# Computational notebook: antibody Fv variants against the Tn5 transposase dimerisation domain

## Target, site and starting template

The target is the dimerisation domain of a Tn5 transposase from Gammaproteobacteria, possibly one domain of a longer protein. Tn5 transposase is an enzyme that cuts DNA segments out and inserts them elsewhere.

Target: MLARECPDASCHIVFTEEEWKVAYMMAHHKKPPNKPIPLSKMLNLIAQFGGYLNRKNDGEPGPTAIWIGLQRLRNFIKAKNVYDGISI

The site joins an N-terminal loop (A3 to S10), a short stretch running from H12 to T16, and helical surface around L39, L43 and P63 to L70. It mixes greasy side chains with exposed backbone, and acidic residues E17, E18 and E19 lie alongside.

The binder is an antibody Fv, a heavy variable domain (VH) paired with a light one (VL). Residues are numbered sequentially along each chain, not by an antibody scheme.

Starting VH and VL: VH: EVKLVESGGDLVKPGGSLKLSCAASGFTFSKYSMSWVRQTPDKRLEWVATITDGGSYTYYPDSVKGRFTISRDNAKNTLYLQIDSLKSEDTAIYFCARGESLSGMEYWGQGTSVTVSS VL: DIVMTQSPATLSVTPGDRVSLSCRASQTGYNLLHWYQQKSHESPRLLIKFVSILQSGIPSRFSGSGSGSDFTLSINSVEPEDVGVYYCQNFYGNTLTFGGGTKLEIK

Predicted structure:
Amino acid sequence: MLARECPDASCHIVFTEEEWKVAYMMAHHKKPPNKPIPLSKMLNLIAQFGGYLNRKNDGEPGPTAIWIGLQRLRNFIKAKNVYDGISI
Amino acid sequence: EVKLVESGGDLVKPGGSLKLSCAASGFTFSKYSMSWVRQTPDKRLEWVATITDGGSYTYYPDSVKGRFTISRDNAKNTLYLQIDSLKSEDTAIYFCARGESLSGMEYWGQGTSVTVSS
Amino acid sequence: DIVMTQSPATLSVTPGDRVSLSCRASQTGYNLLHWYQQKSHESPRLLIKFVSILQSGIPSRFSGSGSGSDFTLSINSVEPEDVGVYYCQNFYGNTLTFGGGTKLEIK
């Protein structure tokens, strides 16, 4: 399965900077890199927020896991923005 | 409510130039990627440009690359499309669209009509 | 580049019919397939995202399915207001590509 894991595509083509950086921070608990991560990696992280287990034999994440993960990502971003708005 | 209003469509001659505008309201414009999609007279939809929320990255299909320039002014909540070296195949209704991330293009304007005729 | 092929080009139906519209991708992409409806003299409207997720406000008679390169939009009981053109859209190689559309009409 090569098409769903295209390593030369960057996630910033379909994700905002805020989206991929918040996803990275929530997944890894680390400062995000300055350059966008690959799209396939980003979709995998999103799906994991949606319940995809990323086990050895699970194959590619399905659309339902990606969609649930995106709703959760939106909530993470909303919470961050509320917190940042109060602090500024 | 989210609103997108396109303007600047006109009748132009081949080789000419045109700049389209899209006024956005009802959302925080600077937080969203924006796209232009055109509909040709045969009713086909063609994506022609996307710009990221901060404007740092732009994307085009090969068919318009080098002739089309998408830009945005986040202070004015306005999206632009500069079209140079106009060709007859650029005749279309041009829609401004906002999508959330991977959700597709959730909000569309009414479109502005561009006709390229000699 | 990816080609999105929709069939049939035109579908003539009676209200109440169950119908299926086909969308086929020439390449397996990221499964970021969306469906749009465009009624006469209107802008396109997002119906279904991520193959199968109904957009808010869209009637439950619409559903989507498929995977890989073959996708289907289903309407389980067509209503007269469903007349219009239906487009699928996919993403591959930094390019967003629409299908040619399926026109749904009432006979």

Every structure and every outcome here is computed by a prediction model; none has been tested at the bench. "The template" is the running best design, to which each variant is compared.

## VH E100D with VH S101D

Both replacements sit in CDR-H3. E100D shortens an acidic side chain; S101D exchanges a small polar one for an acid. The model does not place the starting template reliably on the target, so the old residues have no contacts that can be read.

The variant shows a predicted loss, and the template stays as it is. The new aspartates have no dependable placement either. The contacts therefore cannot explain the result, and the two replacements cannot be separated.

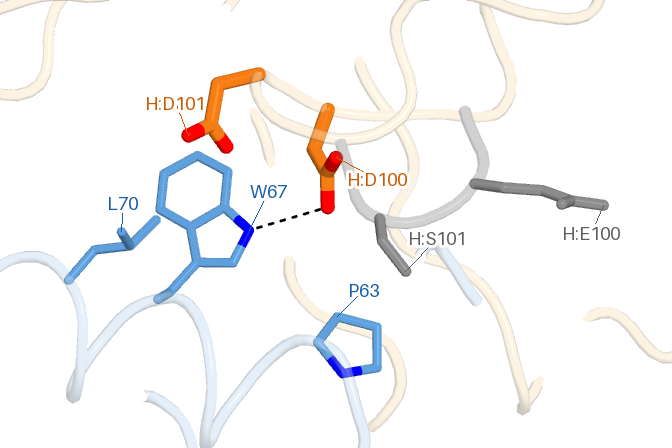
VH S101D and E100D, with the old binder laid onto the new pose: old side chains gray, new ones orange, and target residues P63, W67 and L70 blue. Dashes in these pictures mark polar contacts in a single prediction; the text goes by what most predictions agree on, which may be fewer bonds.

## VH Y57H

Y57 lies in CDR-H2. This replacement trades a large aromatic ring with a hydroxyl for a smaller, more polar aromatic ring. The tyrosine's contacts in the template are still unreadable.

The prediction is essentially unchanged, so the template is kept. H57 is not placed reliably, which leaves no structural reason to offer.

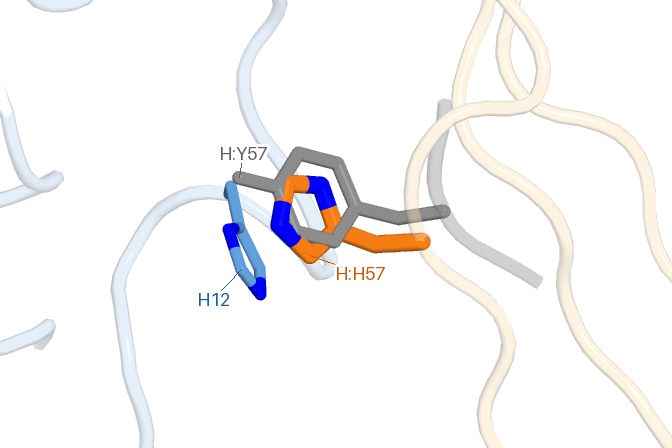
VH Y57H, drawn with target residue H12.

## VH S33L

S33 is in CDR-H1. The replacement puts a greasy, branched side chain where a small hydroxyl-bearing one was. As before, the serine has no trustworthy contacts.

This variant is expected to be a stronger binder, by a plain margin, and L33 enters the template. The leucine now rests against target I13, V14, F15 and T16. A likely reason is hydrophobic: leucine can cover this largely greasy strip in a way serine cannot.

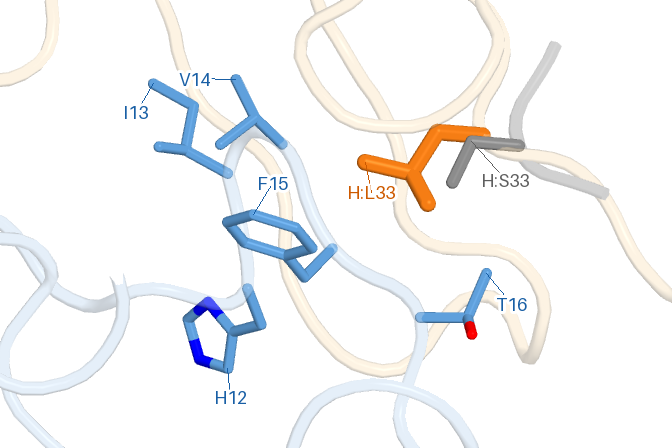
VH S33L, drawn with target residues H12, I13, V14, F15 and T16.

## VL Q27I with VL Y92F

Q27 is in CDR-L1 and only grazes target E5. Y92, in CDR-L3, lies against E5 and C6, and its side chain hydrogen-bonds to the backbone of E5. Q27I swaps a polar amide for a greasy side chain; Y92F keeps the ring but removes the hydroxyl.

The pair brings a predicted gain, and both replacements are carried forward. I27 packs against E5 and C6, while F92 loses the hydrogen bond and keeps only a light touch on C6. Nearby, VL T28 gains packing and a backbone hydrogen bond to E5, and the VL Y30 side chain bonds to the backbone of A9. The better fit of the CDR-L1 loop may outweigh what position 92 gives up, but the pair does not show how much each replacement contributes.

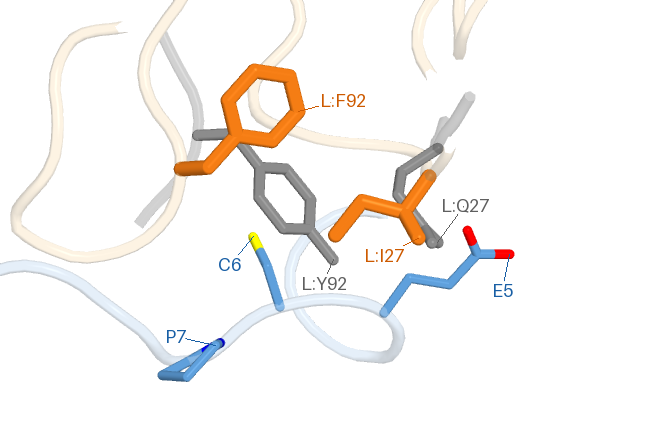
VL Y92F and Q27I, drawn with target residues E5, C6 and P7.

## VH Y32F with VL F91N

VH Y32, in CDR-H1, lightly touches target T16. VL F91, in CDR-L3, packs against V14. One replacement removes a hydroxyl; the other turns an aromatic ring into a small polar amide.

A large predicted loss follows, and the template is unchanged. Neither new residue keeps a steady contact, and VL G93 loses its backbone-to-backbone hydrogen bond with P7. The loss of a greasy ring beside V14 is a plausible contributor, though Y32F may matter too.

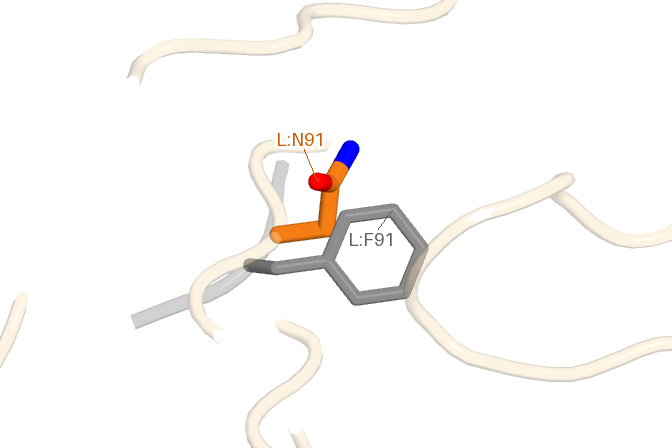
VL F91N, with the old binder laid onto the new pose; no target residue is close enough to be drawn.

## VH K31G with VH T50F

K31, in CDR-H1, makes slight contact with target T16, E18 and N81. T50, in CDR-H2, just reaches I13. The first replacement removes a long, positively charged side chain; the second installs a bulky aromatic one.

The variant is expected to be a much weaker binder, and the template stands. G31 retains only a faint contact with T16. F50 does pack against I13, yet VH L102 no longer packs against L70. Losing a positive charge near E18 could hurt, but the pairing leaves the main cause open. Added contact at one position clearly does not guarantee a better prediction.

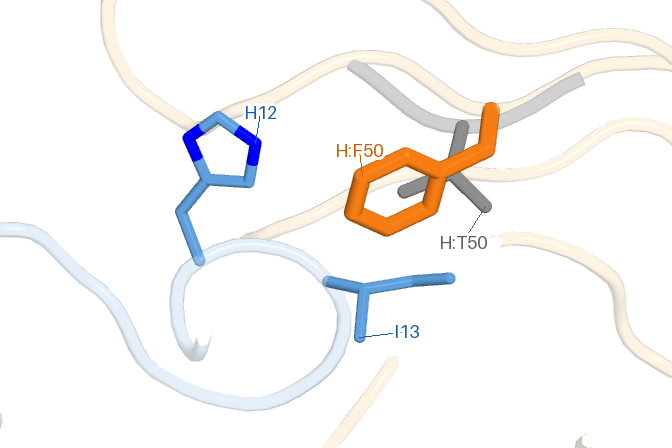
VH T50F, drawn with target residues H12 and I13.

## VH G54K with VL F92Y

G54 is in CDR-H2 and has no steady contact with the target. F92, in CDR-L3, brushes C6. The variant adds a long positive side chain at the first position and restores the tyrosine hydroxyl at the second.

Here the predicted loss is large, so neither replacement is kept. K54 still finds no steady partner. Y92 regains its hydrogen bond to the backbone of E5 and packs on C6, and VL F91 gains packing on I13 and L39. Against that, VL I27 loses E5 and C6, and VH L102 loses L70. The recovered hydrogen bond may come at the expense of greasy packing, but G54K could also be responsible.

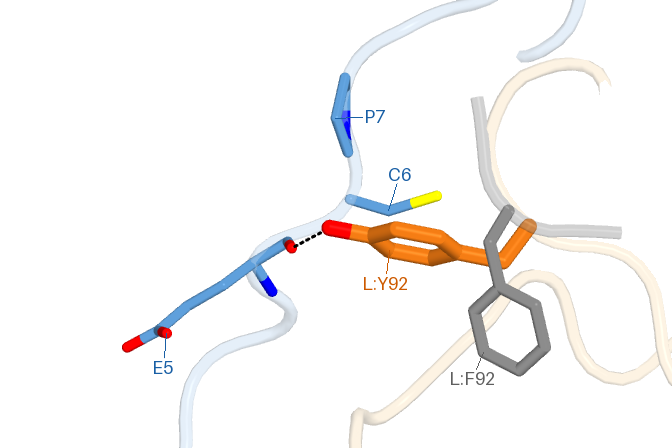
VL F92Y, drawn with target residues E5, C6 and P7.

## VH L33Q

L33 packs against I13, V14, F15 and T16. The replacement is similar in length but ends in a polar amide.

This variant is expected to be a weaker binder, and the template keeps L33. Q33 hydrogen-bonds to the backbone of H12, V14 and F15 and still packs on V14 and F15, while VL T28 gains packing on R4. The packing on I13 and T16 is gone. Probably the new hydrogen bonds do not repay the cost of placing a polar group where a greasy one fits.

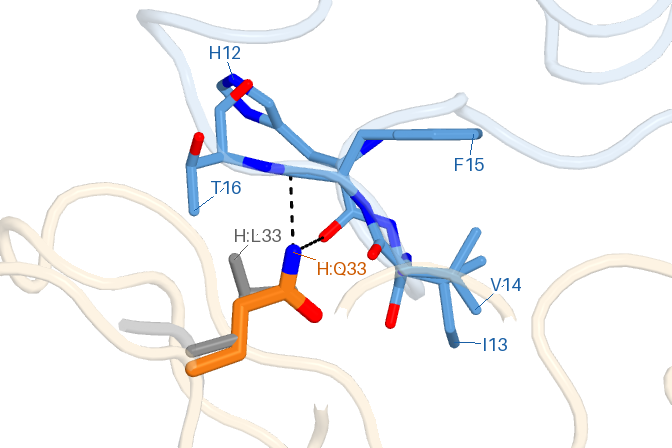
VH L33Q, drawn with target residues H12, I13, V14, F15 and T16.

## VL Q55N

Q55 is in CDR-L2 and has no steady target contact. The replacement keeps the amide and shortens the side chain.

The variant gives a predicted gain, and N55 joins the template. N55 touches nothing on the target either, and VH L33 and VH S101 both lose packing on F15. The contacts do not account for this improvement.

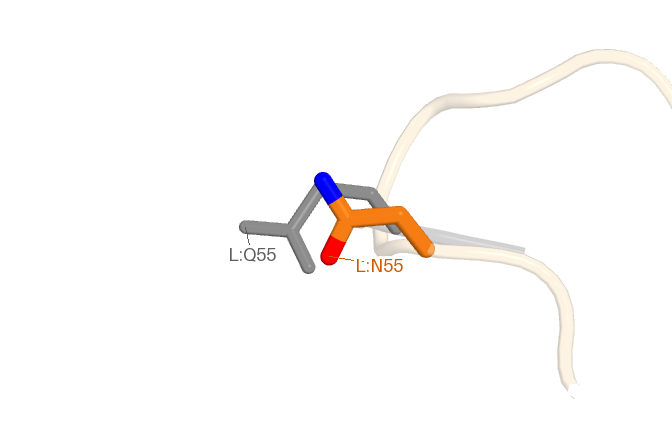
VL Q55N; no target residue is close enough to be drawn.

## VH D53T with VL L96G

D53, in CDR-H2, packs against T16. L96, in CDR-L3, packs against I13. The replacements remove a negative charge at one position and an entire greasy side chain at the other.

The prediction falls by a large margin, leaving the template as before. T53 still packs on T16, but G96 has no steady contact. The whole binding pose shifts: VH Y59 hydrogen-bonds to H12, VH S101 packs on F15, and VH L102 moves from L70 to V14. VL I27 loses E5, and VL T28 loses its backbone-to-backbone hydrogen bond with E5. Losing L96's greasy cover over I13 may help unsettle the pose, although D53T is not excluded.

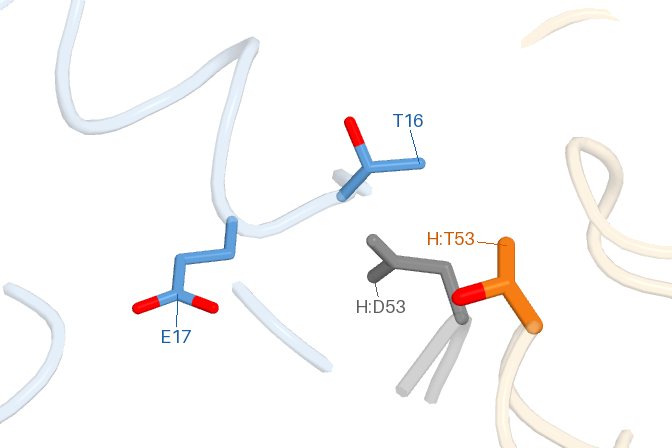
VH D53T, drawn with target residues T16 and E17.

## VL L32A with VL V51P

L32, in CDR-L1, packs against L43. V51, in CDR-L2, lightly touches P63. L32A trims a greasy side chain; V51P introduces a rigid proline.

A predicted loss results, and the template is retained. Neither new residue has a steady contact, and VL F50 and VL I53 stop packing on P63. VH L33 and VH S101 gain packing on F15, without rescuing the prediction. Reduced greasy contact with L43 and P63 is a reasonable explanation, shared between two replacements that cannot be told apart.

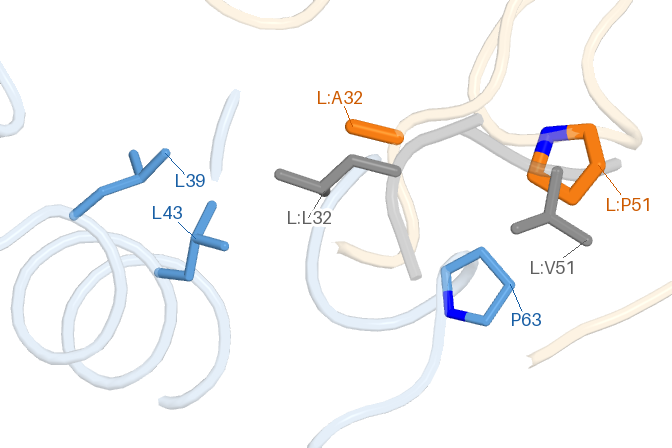
VL L32A and V51P, drawn with target residues L39, L43 and P63.

## VL F50L

F50, in CDR-L2, packs against P63, I66, W67 and L70. The replacement is greasy too, but smaller and without a ring.

The predicted outcome is level with the template, which keeps F50. L50 packs only on W67, and VL I53 loses P63. Retained greasy character at W67 may be enough to hold the prediction steady despite the smaller footprint.

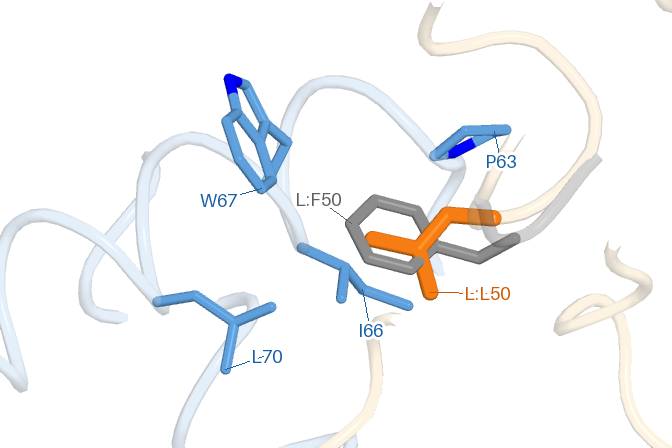
VL F50L, drawn with target residues P63, I66, W67 and L70.

## VL N94V

N94, in CDR-L3, packs against A9, and its side chain hydrogen-bonds to the backbone of S10. The replacement is compact and greasy, with no polar group on its side chain.

This single replacement brings a large predicted loss and is not adopted. V94 packs on I13 instead, and the pose shifts. VL T28 loses its backbone hydrogen bonds to E5, and VH L102 trades L70 for V14. VH Y59 gains a hydrogen bond to H12, and VH S101 gains packing on F15. The likely reason is that valine's side chain cannot replace asparagine's hydrogen bond.

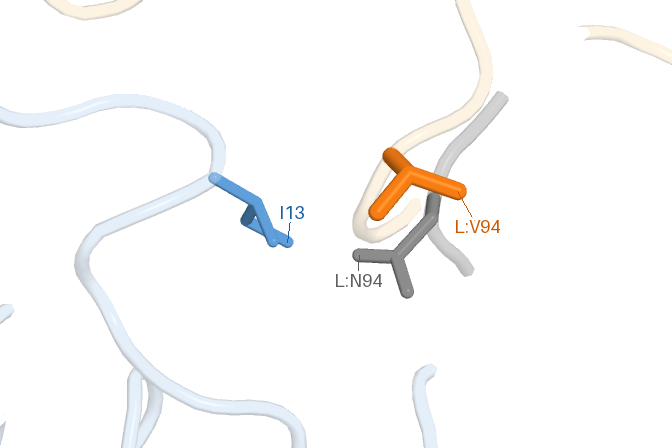
VL N94V, with the old binder laid onto the new pose and target residue I13 drawn.

## VH L33D

In the current template, L33 packs against V14 and T16. This replacement puts a short, negatively charged side chain there.

The variant is expected to be a much weaker binder, so L33 remains. The model no longer places D33 reliably on the target. A charged group is probably costly to bury against this greasy strip.

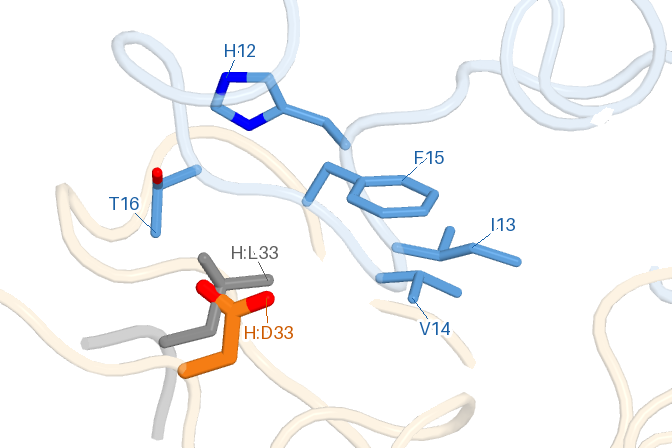
VH L33D, drawn with target residues H12, I13, V14, F15 and T16.

## VL I27L with VL N94G

I27 packs against E5 and C6; N94 packs on A9 and bonds to the backbone of S10. I27L keeps the greasy character but changes the branching, while N94G removes the side chain altogether.

The predicted loss is large, and the template is unchanged. L27 has no steady contact, and G94 only skims I13 and L39. VL T28 loses its backbone hydrogen bonds to E5, and VH L102 again leaves L70 for V14. VH Y59 bonds to H12 and VH S101 packs on F15. Glycine has no side chain to make asparagine's hydrogen bond, a likely contributor, but the share due to I27L is unknown.

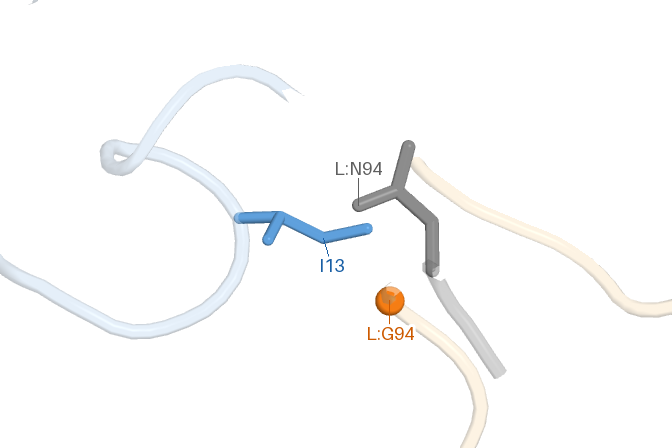
VL N94G, with the old binder laid onto the new pose and target residue I13 drawn.

## The final template

The overall best design carries VH S33L and VL Q27I, Y92F and Q55N. Its predicted gain over the start is large, and the model now places it confidently.

Final VH and VL: VH: EVKLVESGGDLVKPGGSLKLSCAASGFTFSKYLMSWVRQTPDKRLEWVATITDGGSYTYYPDSVKGRFTISRDNAKNTLYLQIDSLKSEDTAIYFCARGESLSGMEYWGQGTSVTVSS VL: DIVMTQSPATLSVTPGDRVSLSCRASITGYNLLHWYQQKSHESPRLLIKFVSILNSGIPSRFSGSGSGSDFTLSINSVEPEDVGVYYCQNFFGNTLTFGGGTKLEIK

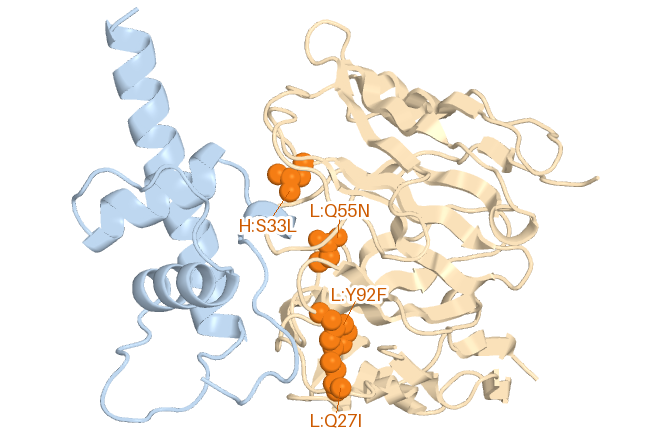
The whole final complex, with the target pale blue, the binder pale orange, and the side chains that differ from the start shown as orange spheres.

## What this target wants from a binder

The predictions favor a greasy side chain at VH 33, facing V14 and T16. Leucine is preferred there to serine, glutamine and aspartate, so polar or charged replacements are best avoided.

At VL 94 they favor asparagine, which packs on A9 and bonds to the backbone of S10. Valine alone brings a large predicted loss; glycine does too, but alongside I27L.

Around E5 and C6, isoleucine at VL 27 and phenylalanine at VL 92 work well together. Their separate values are unresolved, because every test of either position includes another replacement.

Greasy side chains at VL 91 and 96 cover I13, with F91 also reaching V14. Replacing either with a small residue accompanies a large predicted loss, though never in isolation. Further along, VL L32 meets L43, and VL F50 covers P63, I66, W67 and L70. Position 50 tolerates leucine.

In VH, S101 hydrogen-bonds to E19 in the final model, so an added acid there risks repulsion; the S101D result fits this but is shared with E100D. VH Y57 packs on H12 and P36, yet histidine scored no differently in the starting template. Asparagine at VL 55 is favored without a visible reason.

Overall, the predictions favor greasy cover over the I13 to T16 strip and the L43 to L70 surface, plus well-placed hydrogen bonds to the A3 to S10 loop. More contacts or hydrogen bonds at one position do not help if the rest of the interface loosens.